# A nanobody against a polymerase beta nucleotidyltransferase domain

The target is a polymerase beta nucleotidyltransferase domain-containing protein from Ignavibacteria bacterium RIFOXYC2_FULL_35_21.

Target sequence: MAITQENIQMAIDMARDYGATKIVLFGSAINEPEKANDLDLAVDGIKGFKIFSYGNRLEEMLNIHVDVIPLDSNSKFIQHILKYGKVIYES

Starting nanobody, numbered sequentially rather than by an antibody scheme: QVQLQESGGGLVQAGESLRLSCAASGGTSSIYEMGWFRQAPGKEREFVASIFVSDGETYAMDFVKGRFTISRDNSKNTLYLQMNSLKPEDTAVYYCAALTGSGYYGSAGSIIYWGQGTQVTVSS

Predicted starting complex, target first:
């Protein structure tokens, strides 16, 4: 299965409706989208448990596995994502 | 520390109803949002519905819309999930969750507390 540009645009559009202010793509979809099985996103601005609703709805719409994490801590993993990930939306 | 205890699960036939309860204790004044998640065997835990403590606003996923109703008794720190028109695909362990801190999951100072889960089994 492949991650397409249309998949990425849908992810952006839905995240904005949820109040997202920044979206960073990470994982295999950056460099090898045709081989990626998952869409991995780090998102800022979605409040509370709604981030889980965003992820589930996006999985349903795209029929692919979606991982969504919040973009707001000083963890080493988030620092790595900010350094090596691809910002695909920022308000 | 917040502690959560679920109850009300069980075995029912398709089309029947169950009401889940979640009693919260300890540190409960810091709770911002409470919710229900569920996990079927071999699947990831998925969000079902939530309610904000400050104003009682609720949100539920489309797959349960119109069938499940989340509510909270402010005086007892107890969260409820009324589950109507149950389907076999609703079979899962249901977990109560409470979010503390500044308002969204993963932010600095925010913590999600989880209950032990209650089994719901819906036979066809």
């Amino acid at each position: 299965m492949a991650i397409t540009q249309e998949n990425i645009q849908m992810a952006i559009d839905m995240a904005r409706d949820y109040g997202a202010t920044k979206i960073v793509l990470f994982g295999s979809a950056i460099n090898e989208p045709e081989k990626a099985n998952d869409l991995d996103l780090a998102v800022d601005g979605i409040k509370g448990f709604k981030i889980f609703s965003y992820g589930n709805r996006l999985e349903e719409m795209l029929n692919i596995h979606v991982d969504v994490i919040p973009l707001d801590s000083n963890s080493k993993f988030i620092q790595h994502i900010l350094k090596y990930g691809k910002v695909i939306y920022e308000s | 520390q917040v502690q959560l205890q679920e109850s009300g699960g069980g075995l029912v036939q398709a089309g029947e109803s169950l009401r889940l309860s979640c009693a919260a204790s300890g540190g409960t004044s810091s709770i911002y949002e409470m919710g229900w998640f569920r996990q079927a065997p071999g699947k990831e835990r998925e969000f079902v519905a939530s309610i904000f403590v400050s104003d009682g606003e609720t949100y539920a996923m489309d797959f349960v819309k119109g069938r499940f109703t989340i509510s909270r008794d402010n005086s007892k720190n107890t969260l409820y999930l009324q589950m109507n028109s149950l389907k076999p695909e609703d079979t899962a362990v249901y977990y109560c969750a409470a979010l503390t801190g500044s308002g969204y999951y993963g932010s600095a100072g925010s913590i999600i507390y989880w209950g032990q889960g209650t089994q719901v089994t819906v036979s066809s």

The structures and binding effects described here are inferred by computation, and none has been observed experimentally.

## The binder loops around target Phe49 and Pro70

Trial 1 makes Y105K in the binder's CDR3 loop and ranks worse than the starting design. Binder Tyr105 lies against target Pro70, a common pairing of an aromatic ring with proline. Lysine replaces that flat surface with a flexible, charged chain, which may suit the site poorly. The variant has no reliable predicted placement, so its contacts are unknown.

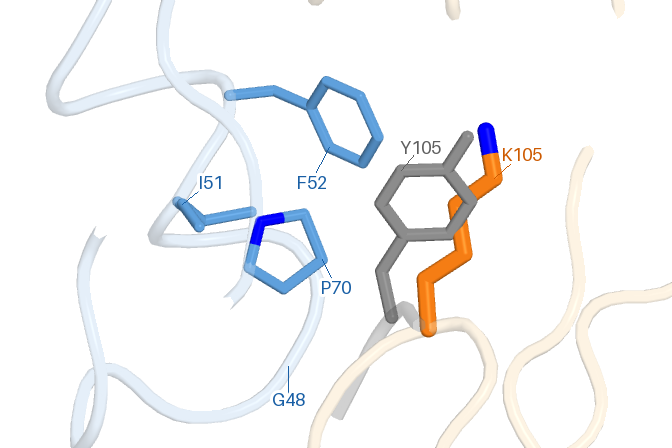
Y105K beside target Gly48, Ile51, Phe52 and Pro70, with the old side chain in gray, the new one in orange and target residues in blue. Each close-up shows one of several predicted models, with close polar atoms joined by dashes; some don't hold up in repeat predictions, and the text doesn't count them.

With S50V+A97F+Y104I in trial 2, predicted affinity decreases sharply. Binder Ser50 in CDR2 and Ala97 in CDR3 both touch target Phe49, while binder Tyr104 rests on target Lys47. Enlarging the two small residues could take away the room that Phe49 needs, but no dependable complex emerges, and the three mutations cannot be judged separately.

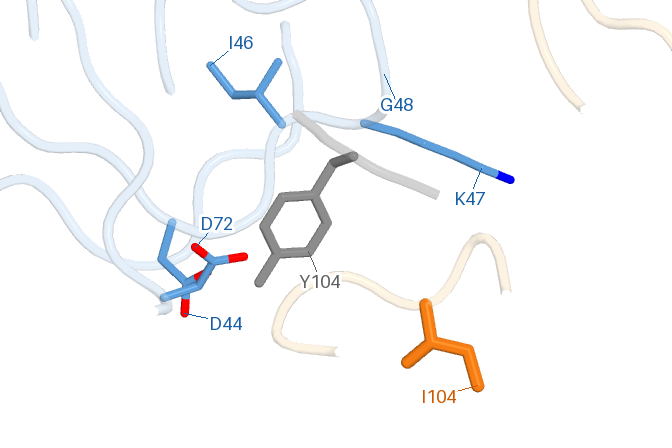
Y104I laid onto the earlier design's pose, near target Ile46, Lys47 and Gly48.

Trial 3, Y32S+E33Q+Y105S, ranks worse. In CDR1, binder Tyr32 has no consistent partner, but Glu33 fits against target Gly48 and Phe49 and hydrogen-bonds to the Phe49 backbone. The mutations remove both that residue's charge and the ring beside target Pro70. Either loss could matter, though the variant's binding geometry is too uncertain to tell.

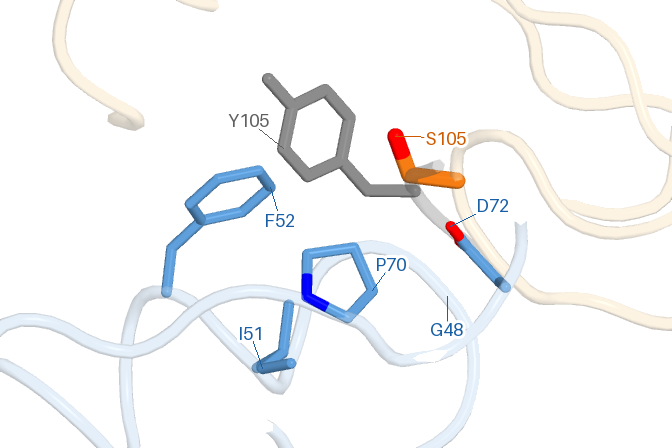
Y105S with target Ile51, Phe52, Pro70 and Asp72.

E33W, in trial 4, ranks far worse. Tryptophan cannot accept a hydrogen bond from the target Phe49 backbone as glutamate presumably does, and its large ring may be hard to fit beside target Gly48. The binder is no longer placed with confidence.

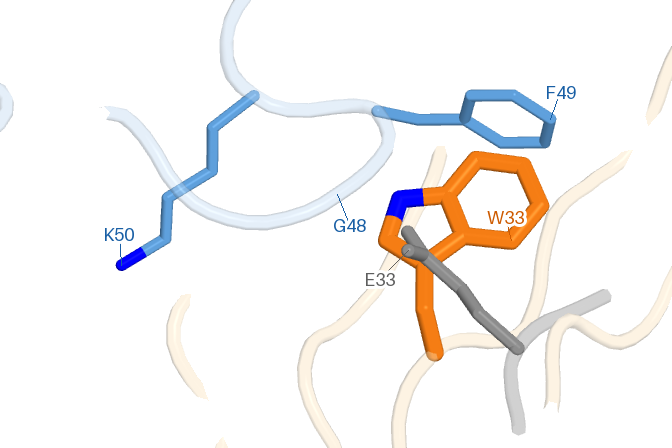
E33W beside target Gly48, Phe49 and Lys50.

Trial 5 introduces Y32E, and predicted affinity is essentially unchanged. Neither tyrosine nor glutamate at this CDR1 position engages the target steadily, so the added negative charge appears to gain nothing from nearby target Lys47. The mutation is not carried forward.

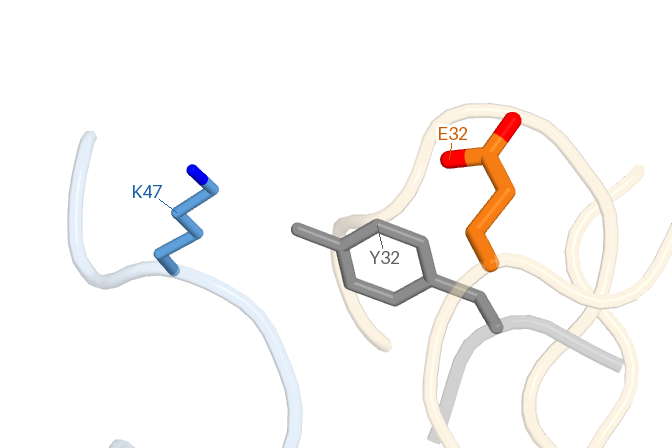
Y32E with target Lys47.

## Binder residues facing the target from Lys47 to Ser53

Trial 6 combines E57Y+Y59V+Y105K and ranks worse than the starting design, still the best design so far. In CDR2, binder Glu57 has no stable contact, whereas Tyr59 lies along target Lys50 and Ser53 and hydrogen-bonds to the serine. The new contacts cannot be read reliably. Since Y105K is unfavorable alone, the result says little about the CDR2 mutations.

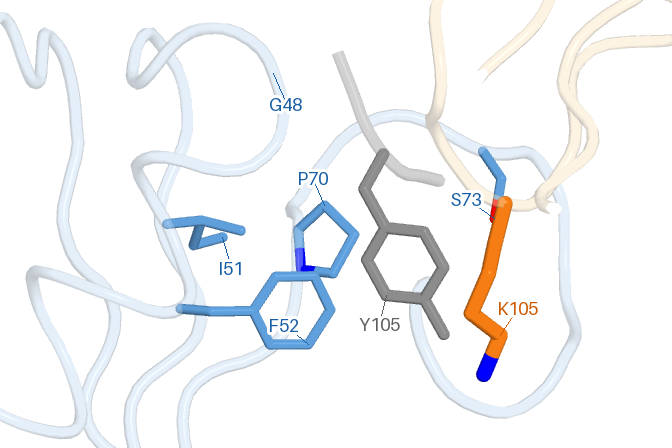
Y105K superimposed on the earlier design's pose, with target Ile51, Phe52, Pro70 and Ser73.

Predicted affinity decreases when trial 7 makes E33Q alone. Glutamine has nearly the shape of glutamate and can still accept a hydrogen bond, yet the variant finds no well-defined position on the target. This suggests that the charge matters, perhaps because a carboxylate is a stronger acceptor for the backbone NH of target Phe49.

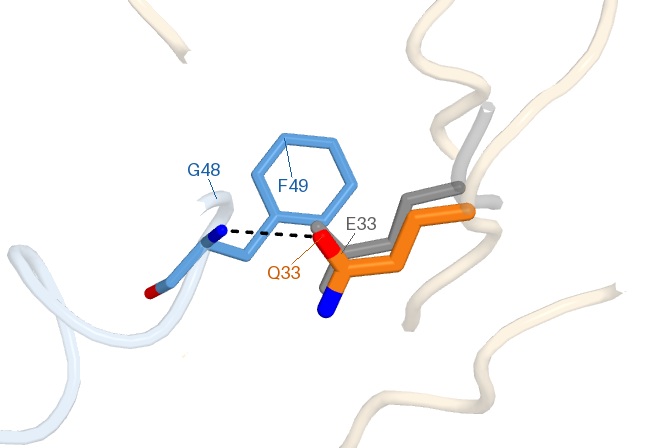
E33Q next to target Gly48 and Phe49.

Y59T, in trial 8, ranks about level with the best design so far and is not kept. The short threonine only grazes target Lys50 and Ser53, giving up the packing and hydrogen bond of binder Tyr59. Those interactions apparently add little in this design, as can happen when water offers a hydroxyl group an equally good partner.

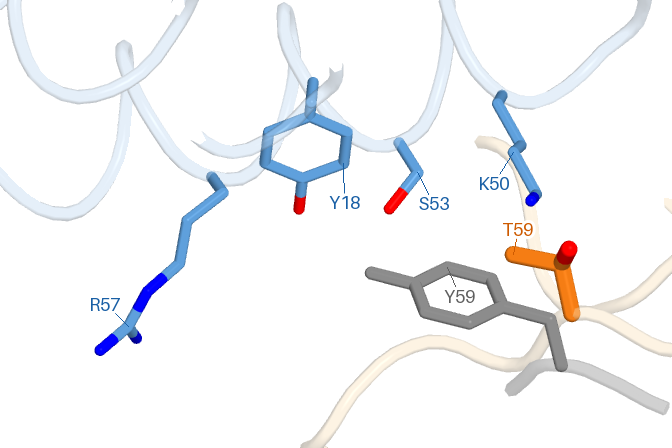
Y59T with target Tyr18, Lys50, Ser53 and Arg57.

Trial 9 makes E33P, with a large decrease in predicted affinity. Proline has no side-chain acceptor to replace the glutamate's bond to the target Phe49 backbone, and its rigid ring may also distort CDR1. No trustworthy complex is available to distinguish these explanations.

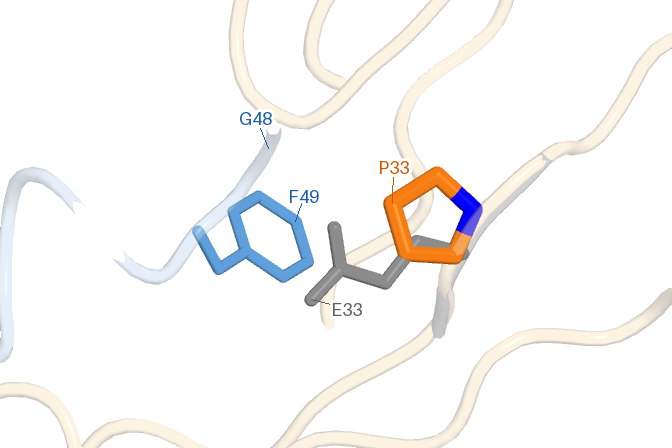
E33P laid onto the earlier design's pose, beside target Gly48 and Phe49.

The CDR3 mutations Y104N+G106D+I112F rank worse in trial 10. Beforehand, binder Tyr104 contacts target Lys47, binder Gly106 brushes target Pro70 and Asp72, and binder Ile112 sits against target Phe49 and Phe52. An aspartate might repel Asp72, and a phenylalanine might crowd the target's rings. Both ideas remain tentative, because the mutations come together and the resulting placement is uncertain.

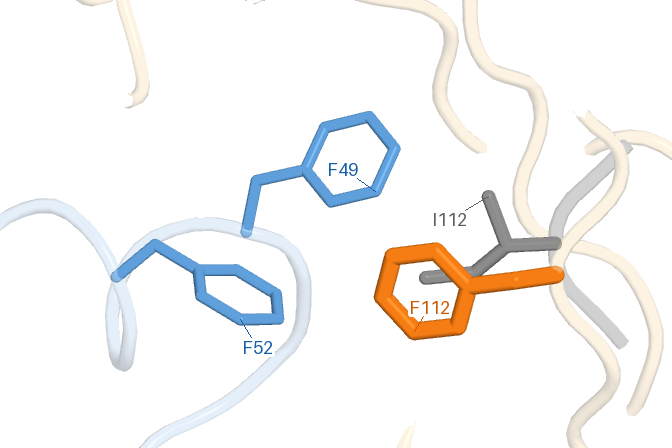
I112F with target Phe49 and Phe52.

In trial 11, E33R ranks far worse. The acid that meets the target Phe49 backbone becomes a long, positive hydrogen-bond donor, and no convincing binding mode results. Arginine is probably mismatched both to a backbone NH and to a segment flanked by target Lys47 and Lys50.

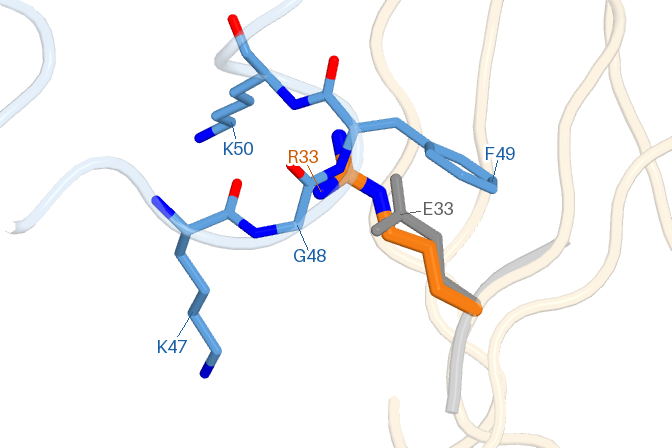
E33R overlaid on the earlier design's pose, with target Lys47, Gly48, Phe49 and Lys50.

## Along the binder's CDR3

Trial 12, I111Y, leaves predicted affinity about where it was. Although its neighbor Ile112 is in the interface, binder position 111 makes no lasting target contact as either isoleucine or tyrosine. The larger side chain seems to have nothing to reach, and the mutation is set aside.

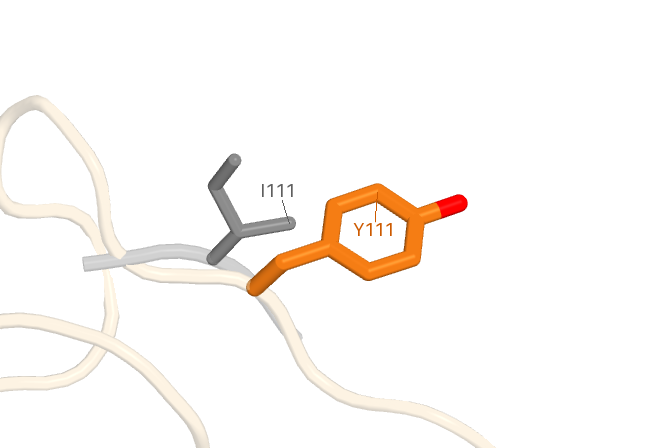
I111Y, with no target residue close enough to be drawn.

With Y105H in trial 13, the ranking hardly moves, and tyrosine is retained. Histidine does not maintain the contact that binder Tyr105 makes with target Pro70, so losing that contact cannot by itself explain the Y105K result. A flat, largely neutral ring may preserve the loop's shape, or lysine's charge may be a liability of its own.

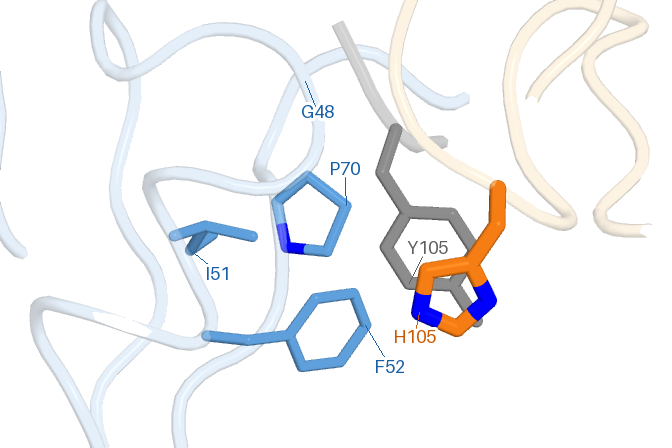
Y105H near target Gly48, Ile51, Phe52 and Pro70.

## The binder surface over target Gly48 and Phe49

Trial 14 makes E33D, and predicted affinity increases, making this the best design so far. Like the glutamate, binder Asp33 lies against target Gly48 and Phe49 and hydrogen-bonds to the Phe49 backbone. Being one methylene shorter, it may hold the same carboxylate in place at a smaller cost in flexibility.

The surrounding interface also shifts. Binder Phe52 now meets target Lys50, and binder Tyr104 reaches target Gly45, while binder Phe47 and Met61 leave target Ser53. A like-charge approach between binder Glu44 and target Glu59 disappears, and another arises between binder Asp62 and target Glu60. The gain belongs to E33D, but it cannot be traced to any one of these changes.

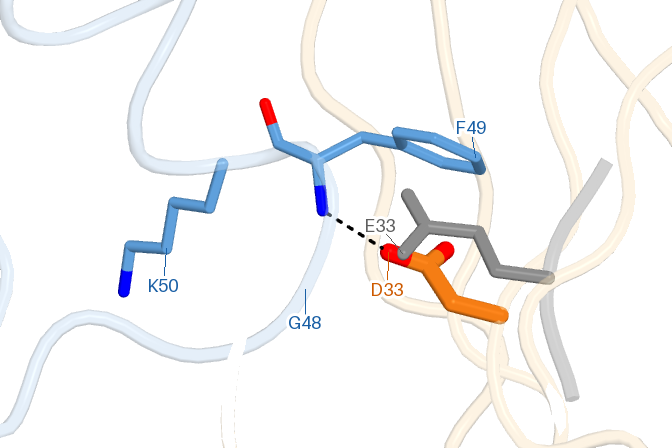
E33D beside target Gly48, Phe49 and Lys50.

Added to the Asp33 design in trial 15, G35L+L99Q+Y104D ranks far worse. Binder Gly35 lightly touches target Phe49, binder Leu99 covers target Gly48 and Phe49, and binder Tyr104 spans target Gly45, Ile46 and Lys47. The mutations bring bulk and polarity next to the target's phenyl ring and remove an aromatic surface from CDR3. Any of these could contribute, and the variant cannot be positioned reliably.

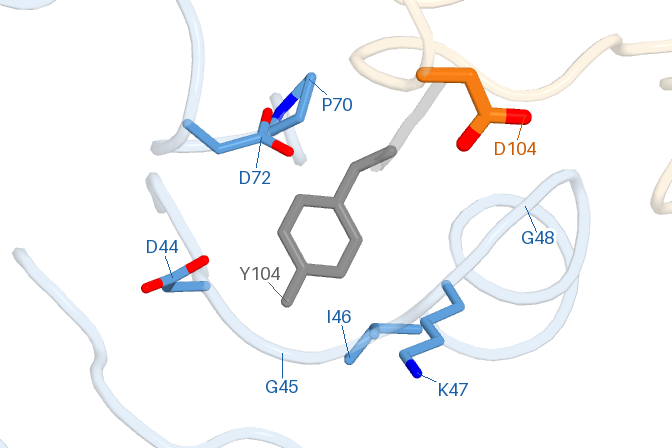
Y104D laid onto the earlier design's pose, with target Asp44, Gly45, Ile46, Lys47 and Asp72.

Predicted affinity decreases steeply with S50K in trial 16. Binder Ser50 is a small side chain directly against target Phe49. Lysine there would probably crowd the ring or bury a charge beside it, although the prediction gives no credible arrangement in which to check this.

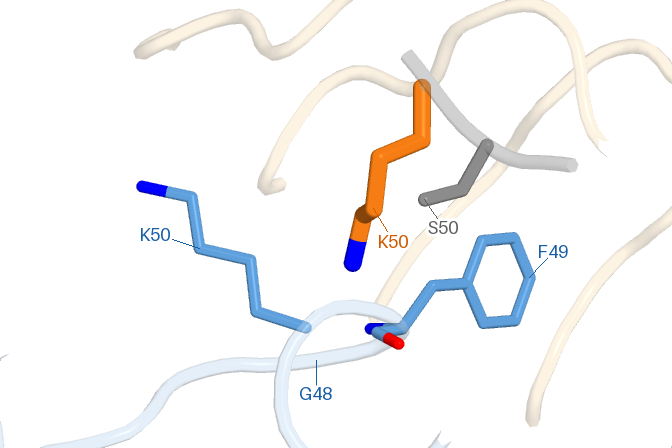
S50K with target Gly48, Phe49 and Lys50.

Trial 17, D33E+M34S+S107G, ranks worse than the best design so far. Binder Glu33 keeps the contacts of Asp33, and position 34 remains at the fringe of target Phe49. Binder Gly107 loses the serine's faint contact with target Asp72. Elsewhere, binder Tyr104 parts from target Gly45, and binder Tyr105 from target Phe49. Undoing E33D plausibly explains the decline, though the other mutations may share in it.

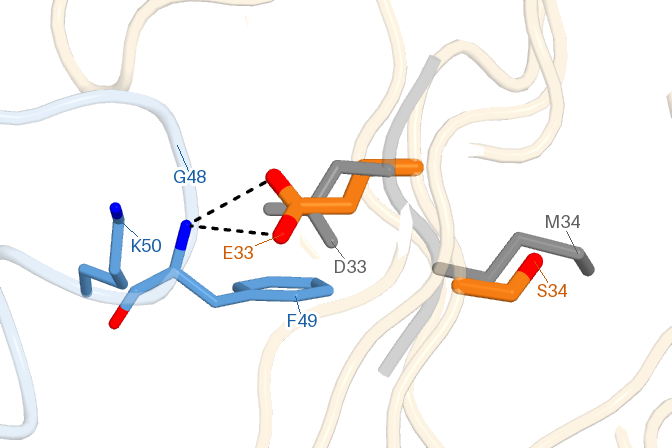
D33E+M34S near target Gly48, Phe49 and Lys50.

## CDR2 and CDR3 opposite target Lys50 and Asp72

Trial 18 adds Y59R+G109S+I112V to the Asp33 design and ranks far better, so all three mutations are kept. Binder Arg59 lies along target Lys50 and Ser53 as the tyrosine did, but it gives up the hydrogen bond that Tyr59 makes to Lys50 in the Asp33 design and brings a positive charge close to that lysine. Binder position 109 has no steady contact before or after, and the smaller Val112 still touches target Phe49.

These local contacts do not explain so large a gain, which may be indirect. Binder Glu57 now forms a salt bridge with target Lys50, binder Ser107 hydrogen-bonds to target Asp72, and binder Asp62 settles against target Glu60. The loops may have adjusted to a better fit, but no single mutation can be credited.

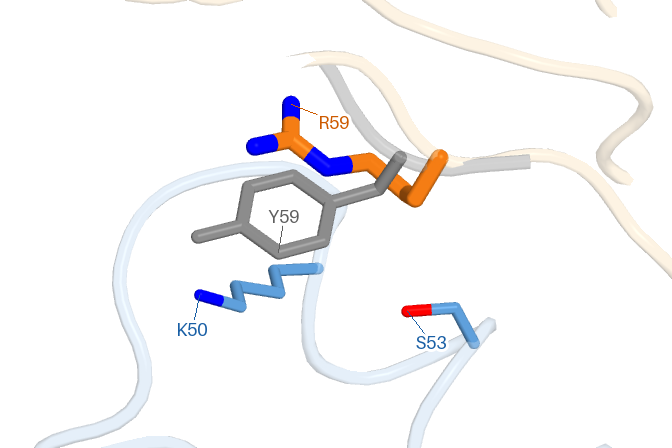
Y59R with target Lys50 and Ser53.

## The whole interface

The best design overall carries E33D+Y59R+G109S+I112V. It ranks far better than the starting design, and its interface is predicted with confidence.

Final sequence: QVQLQESGGGLVQAGESLRLSCAASGGTSSIYDMGWFRQAPGKEREFVASIFVSDGETRAMDFVKGRFTISRDNSKNTLYLQMNSLKPEDTAVYYCAALTGSGYYGSASSIVYWGQGTQVTVSS

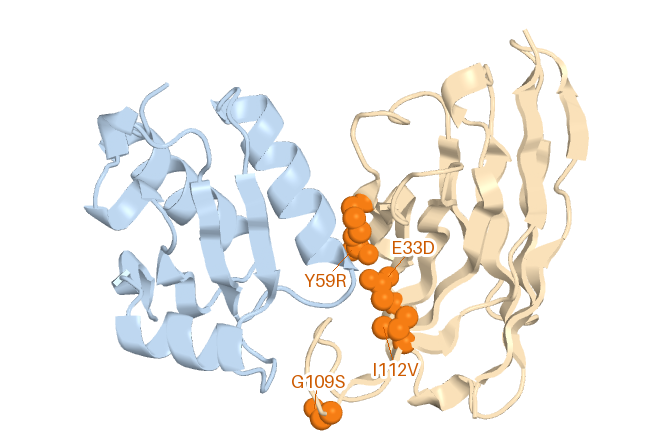
The whole final complex, with the target in pale blue, the binder in pale orange and the side chains that differ from the start as orange spheres.

The predictions favor a binder that accommodates both the ring and the backbone of target Phe49. Binder Phe37, Phe47, Leu99, Tyr105 and Val112 give the ring hydrophobic surroundings, while the small Ser50 and Ala97 appear to leave it room. For the backbone, the preference is an acid at binder position 33, with aspartate ahead of glutamate.

Around this center, the favored model places the aromatic binder Tyr104 along target Gly45 to Lys47 and uses binder Gly103 and Ser107 for hydrogen bonds to target Gly48 and Asp72, respectively. The binder acids Glu57 and Asp62 pair with target Lys50 and Arg57. None of these binder positions is tested alone, and Arg59, Ser109 and Val112 are supported only as a set. The single mutations tried at binder positions 32 and 111 make little difference.

The predictions argue against a neutral, bulky or positive residue at binder position 33, and against lysine at 50 or 105. With less certainty, since the evidence comes from combined mutations, they also disfavor adding bulk at 35 or 97, making Leu99 polar, or removing the ring of Tyr104.